The starting design was an 85-residue helical minibinder set against an element excision factor XisI family protein from an unclassified Hymenobacter.

Target sequence: MEPLATWQQAIRSVLTLPPTAAYAVPELREVLLEDVTHNRFLVVRTGWFNGQNFYAVIQDVELRDGYVWIHRNNTEHDLSEELTEAGIAAEKIVLATLAPEQRLAS

Starting binder: SEERRAELLRQYQVIADRFKRIKDQLEARVAAGEVSQEVLDKFRGYYEIALAILYSDDFDNSMREGNIPYFLEILDEFEREYLGQ

A model of the two together, with the target as the first chain:
Amino acid sequence: MEPLATWQQAIRSVLTLPPTAAYAVPELREVLLEDVTHNRFLVVRTGWFNGQNFYAVIQDVELRDGYVWIHRNNTEHDLSEELTEAGIAAEKIVLATLAPEQRLAS
Amino acid sequence: SEERRAELLRQYQVIADRFKRIKDQLEARVAAGEVSQEVLDKFRGYYEIALAILYSDDFDNSMREGNIPYFLEILDEFEREYLGQ
């Protein structure tokens, strides 16, 4: 089992990369919110886009039971690939939105 | 309605696919020195916003529908200005 702090640092490094959306619309801002007790990491994007209020959780990651659970990745980035490049073994990364039977197929 | 939502998601999937194709072409032009990195970065920013609107349950159908013409105009502009189309 890899140290918990190592995985937390890898997730932080990936989720705090410069926001791509800001290159097009600087008024959109992103913030990483962490619950260190439950090992949950949320990226929230807020601001204004095309005259409309923008508020969304764009990424949601959880460390639980020795796995990295991706609950949401509404970005153009491949979050699984980025986490793997940051040192988390691919077999430890799970798409939480897949039904359990679909997870076993990979 | 579910039917309206499903139709809007199909339209956004077409938009997302078009974003992906144009991104690949812009990347090739940046590698060739024909288009600046700043242009590609701006395009990727719009792509990421479109993906968020497509997939997030935080937005209603009015948000999705209201931005379809805006994204189509962005796609047309980048193709014309930077890809000669």

All structures and changes in binding described here were computed, not measured.

The binder's second helix made much of the contact. Its I49 sat among target A21, V25, L28 and F49, and its E48 formed a salt bridge with target R45. In the following loop, binder D58 paired with target R72, while F59 rested on target F54 and A56. The third helix lay against target F49, N50 and Q52.

With A52D and Y70L, the modelled complex seemed just as tightly bound as the start. Binder D52, in the second helix, gained a salt bridge to target R45, and L70, in the third, kept the tyrosine's contacts with target F49 and N50. The new charge pair brought no evident net gain, and neither swap was kept.

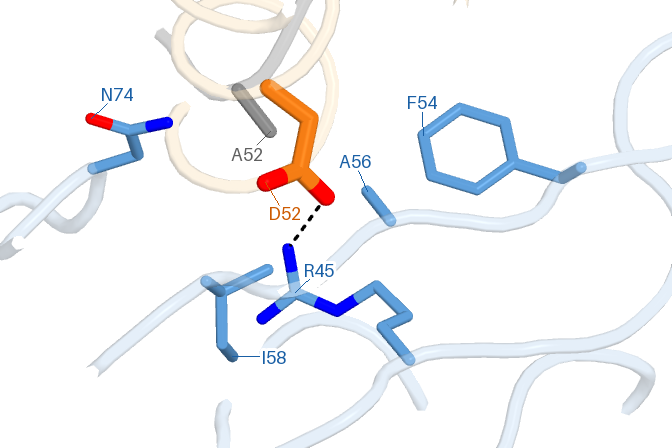
A52D near target R45, F54 and N74, with the old side chain gray, the new one orange and target residues blue. Here and below, any dashes link polar atoms that lie close in one sampled model; the text follows the consensus of the predictions, so the two can differ.

Introduced together, the loop swaps D58E and F59L were a predicted improvement for binding. Binder E58 preserved the salt bridge to target R72 and the hydrogen bond to the V57 backbone, while L59 still covered target F54 and A56. Binder S56 gained a hydrogen bond to target N74. The longer acid may have let the loop settle better, though neither swap was tried alone. This mutant became the best design so far.

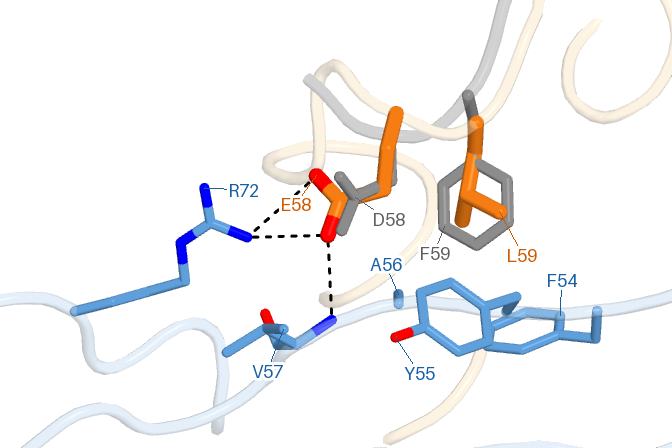
D58E and F59L beside target F54, A56, V57 and R72.

Under E48Q, E58D and S62A, computed affinity held steady. Binder Q48 gave up the salt bridge to target R45 but escaped the like charge of target E76, hydrogen bonding to it instead. D58 retained the glutamate's partners, and A62 in the third helix made a backbone hydrogen bond with target Q52. Gains and losses may have cancelled, and the swaps were dropped.

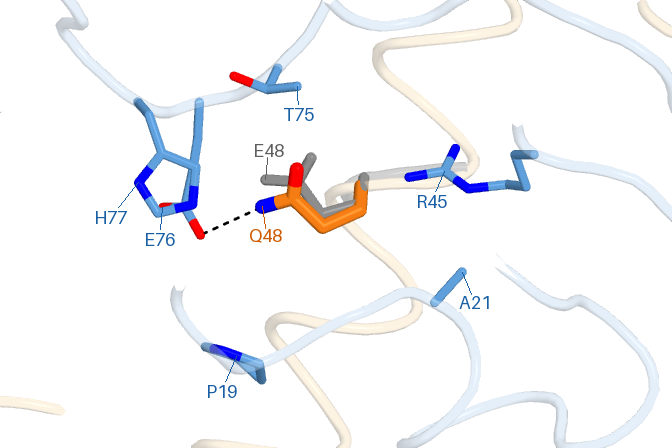
E48Q among target R45, T75, E76 and H77.

With A52G, L59F and Y70K, the binder was expected to bind about as tightly as the best design so far. Binder G52, like the alanine, only grazed the target. F59 kept target F54 and A56, and K70 kept target F49 and N50. These positions appeared to allow some variety, but nothing was carried forward.

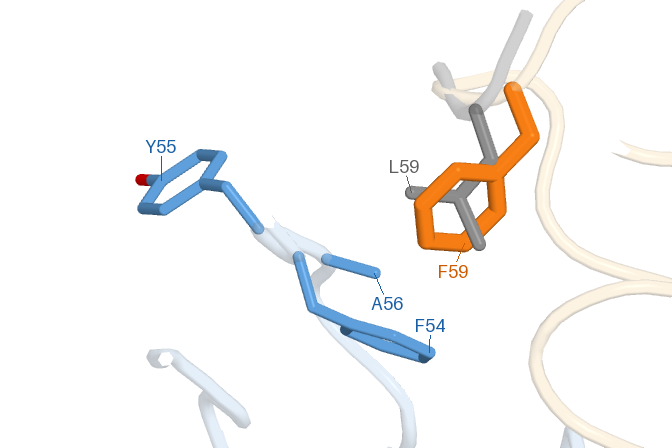
L59F beside target F54, Y55 and A56.

For S56T and E58R, the predicted verdict was strongly unfavorable. Binder T56 lost the hydrogen bond to target N74, R58 held no lasting contact, and the binder shifted position. The likeliest cause was the positive charge placed where an acid had paired with target R72.

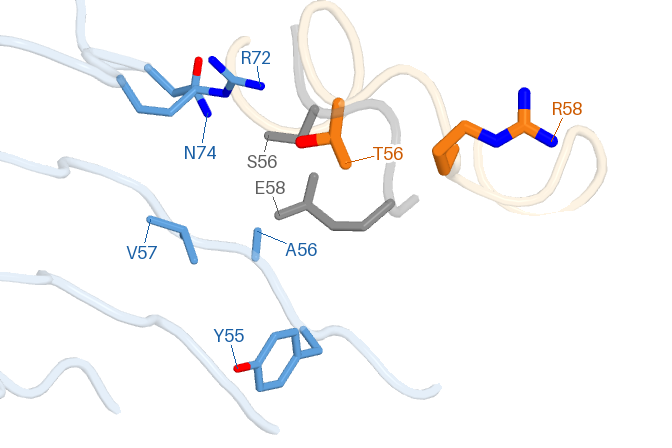
S56T and E58R near target A56, V57, R72 and N74.

With D41M, G45V and E58M, the modelled complex seemed more loosely bound. In the second helix, binder M41 added target P19 to its contact with Y23, and V45 pressed against target P19, A21 and A24, where glycine had hardly reached. M58, however, lost the salt bridge and backbone hydrogen bond, and binder I49 parted from target A21. The added nonpolar contact apparently could not offset these losses.

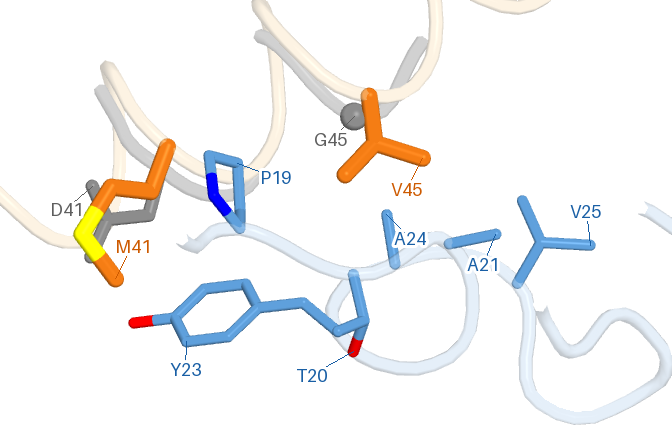
D41M and G45V against target P19, A21, Y23 and A24.

Introduced into the second helix, Y46F and Y47R were a predicted setback. Binder F46 still met target A24, and R47 added a salt bridge to target E76. Binder K23 and R44 already paired with that glutamate, so another positive charge may have offered little. Small losses nearby, including binder R44's contact with target P19, did not clearly explain the decline.

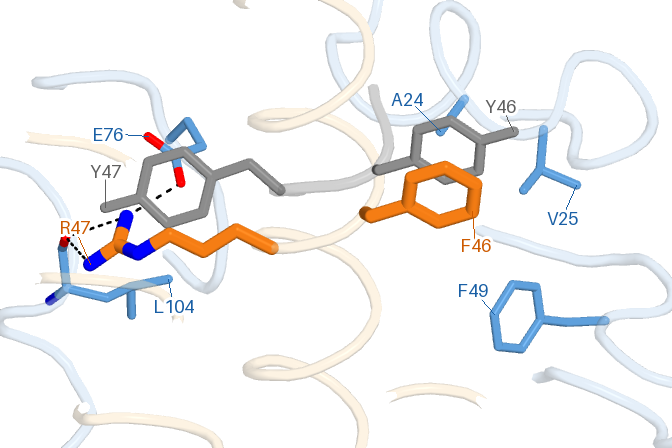
Y46F and Y47R with target A24, V25, F49 and E76.

Under E48Q and E58D, computed affinity went down. Binder Q48 again traded the salt bridge with target R45 for a hydrogen bond to E76. D58 kept its partners, but binder S56 lost its bond to target N74. The same pair had been neutral alongside S62A, which suggested that the alanine had offset a real cost.

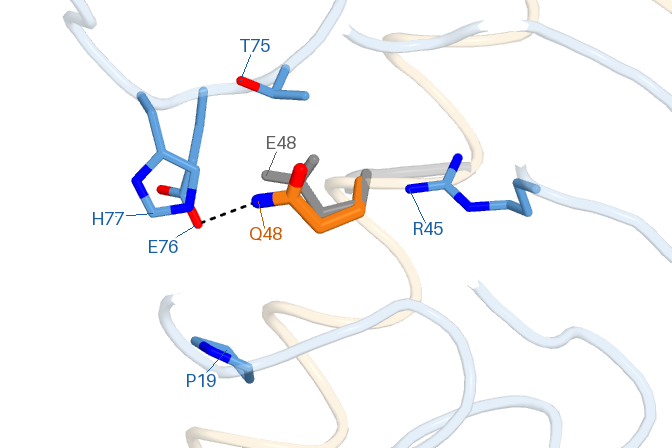
E48Q near target R45, T75 and E76.

With D41G and L59E, the binder was expected to bind far less tightly. Binder G41 retained little contact with target Y23, and E59 left target F54 and A56 altogether, although binder D57 picked up a salt bridge to target R72. A charged side chain probably suited that nonpolar patch poorly, and glycine may also have weakened the helix.

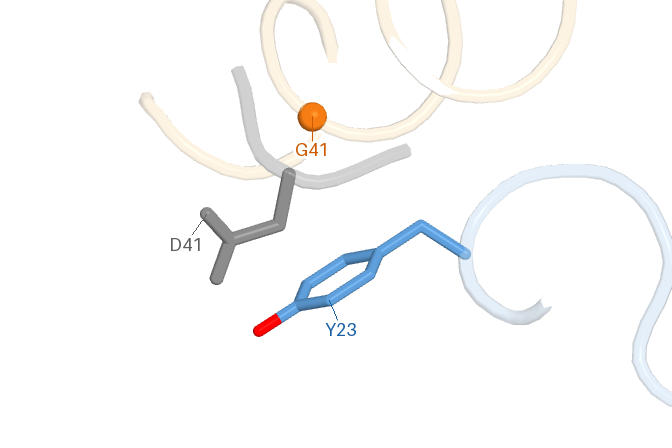
D41G beside target Y23.

For I49L, E58D and F71M, the predicted verdict was sharply unfavorable. The binder could not be placed reliably, so no new contacts could be read. D58 had been accommodated before, which cast suspicion on the other swaps. Leucine may have fitted the pocket around binder I49 badly, or methionine may have poorly replaced the ring of binder F71 against target F49.

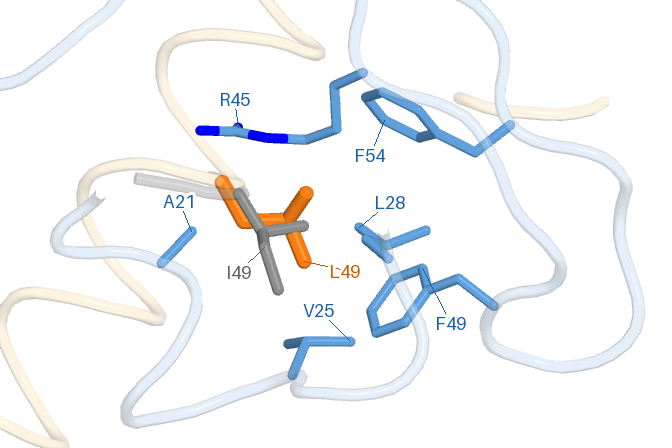
I49L with target A21, V25, L28 and F49.

With Y46W, L51F and E58R, the modelled complex seemed much more loosely bound. The larger rings reached further, binder W46 adding target V25 and F51 adding target N74. R58 again lost the acid's contacts, and binder L59 slipped off target F54. Repulsion from target R72 plausibly masked any benefit from the rings.

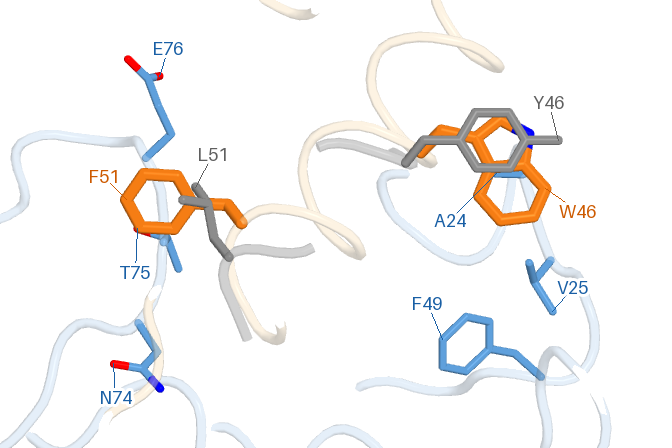
Y46W and L51F near target A24, V25, N74, T75 and E76.

Introduced together, Y46W, I53L and F78Y improved predicted binding. Binder W46 spanned target A24, V25 and F49, where tyrosine had met only A24. L53 drew back from target F49 and F54, and position 78 in the third helix stayed clear of the target. The broad tryptophan ring was thus the most plausible source of the gain, though it was not isolated. All three swaps were kept in the new best design so far.

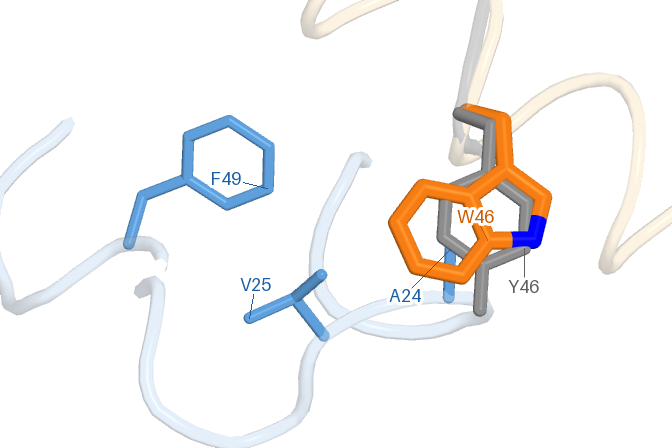
Y46W against target A24, V25 and F49.

Under S56A and E58W, computed affinity fell steeply. Binder A56 had no hydroxyl to offer target N74. W58 touched target A56 but lost both the R72 salt bridge and the V57 backbone bond. Bulk appeared to be no substitute for the loop's polar contacts.

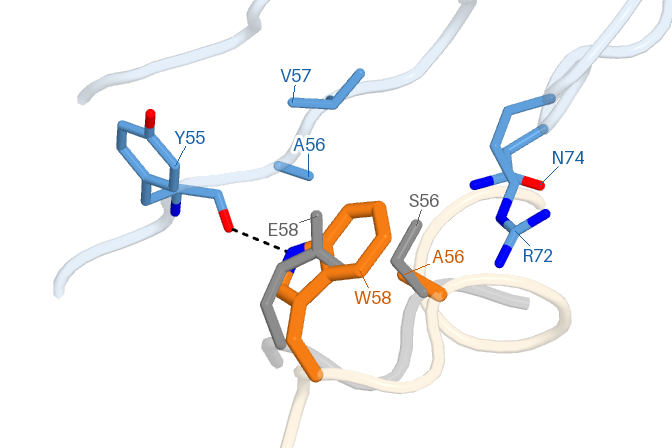
S56A and E58W near target A56, V57, R72 and N74.

With E48Q, S56T and E58D, the binder was expected to bind just as tightly as the best design so far, which was retained. Binder Q48 again exchanged its R45 salt bridge for a hydrogen bond to target E76, and T56 kept the bond to target N74. D58 only brushed target R72, a loss whose small effect the contacts did not explain. The tolerated threonine further implicated arginine in the earlier S56T and E58R mutant.

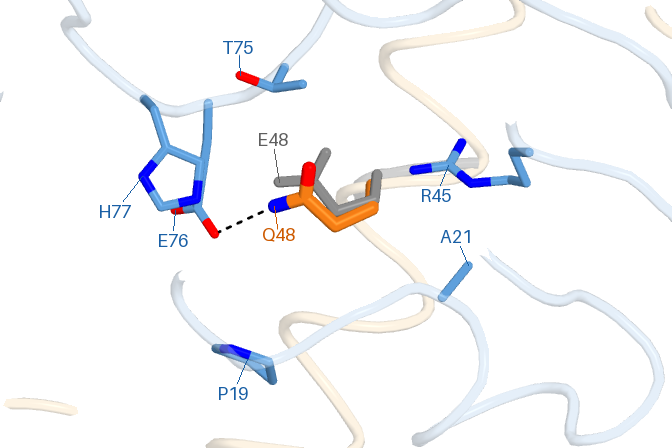
E48Q beside target R45, E76 and H77.

For A52R, Y70L and F71Y, the predicted verdict was heavily unfavorable, and no dependable binding arrangement emerged. Binder L70 had been tolerated earlier. Position 52 had accepted alanine, glycine and aspartate, so a long, positive side chain beside target R45 was a likely culprit, although the hydroxyl added to binder F71 could also have contributed.

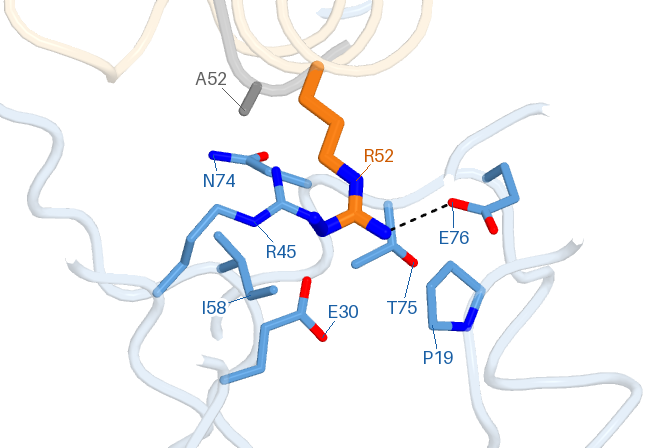
A52R with target E30, R45, N74 and E76.

With D41L, R44A and L51I, the modelled complex seemed about as tightly bound as before. Binder L41 added target P19 and I51 added target N74, while A44 gave up the salt bridge to target E76. Extra packing may have balanced the lost charge pair, and the swaps were not kept.

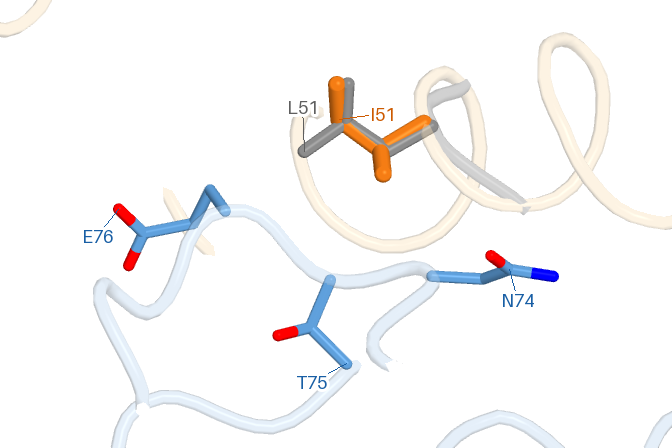
L51I against target N74, T75 and E76.

The best design overall carried D58E and F59L together with Y46W, I53L and F78Y. It was predicted to bind far better than the start, with a confidently modelled interface.

Final binder: SEERRAELLRQYQVIADRFKRIKDQLEARVAAGEVSQEVLDKFRGWYEIALALLYSDELDNSMREGNIPYFLEILDEYEREYLGQ

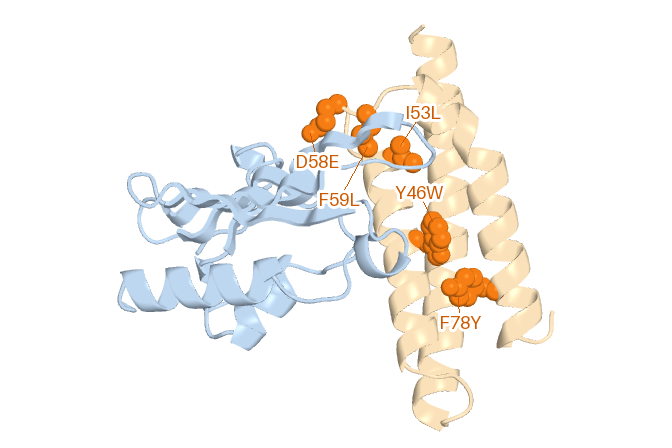
The final complex, with the target pale blue, the binder pale orange and side chains that differ from the start as orange spheres.

The predictions favored a nonpolar core on the binder, with I49 among target A21, V25, L28 and F49, tryptophan at 46 reaching across A24, V25 and F49, and F71 against target F49. In the loop they favored an acid at binder 58, preferably glutamate, for target R72 and the V57 backbone, a small hydroxyl-bearing residue at 56 for target N74, and leucine or phenylalanine at 59 for target F54 and A56. Binder E48 was worth keeping opposite target R45, whereas position 70 accepted varied side chains. The changes to avoid, each seen only alongside other swaps, were arginine, methionine or tryptophan at binder 58, an acid at 59, arginine at 52, and departures from I49 or F71.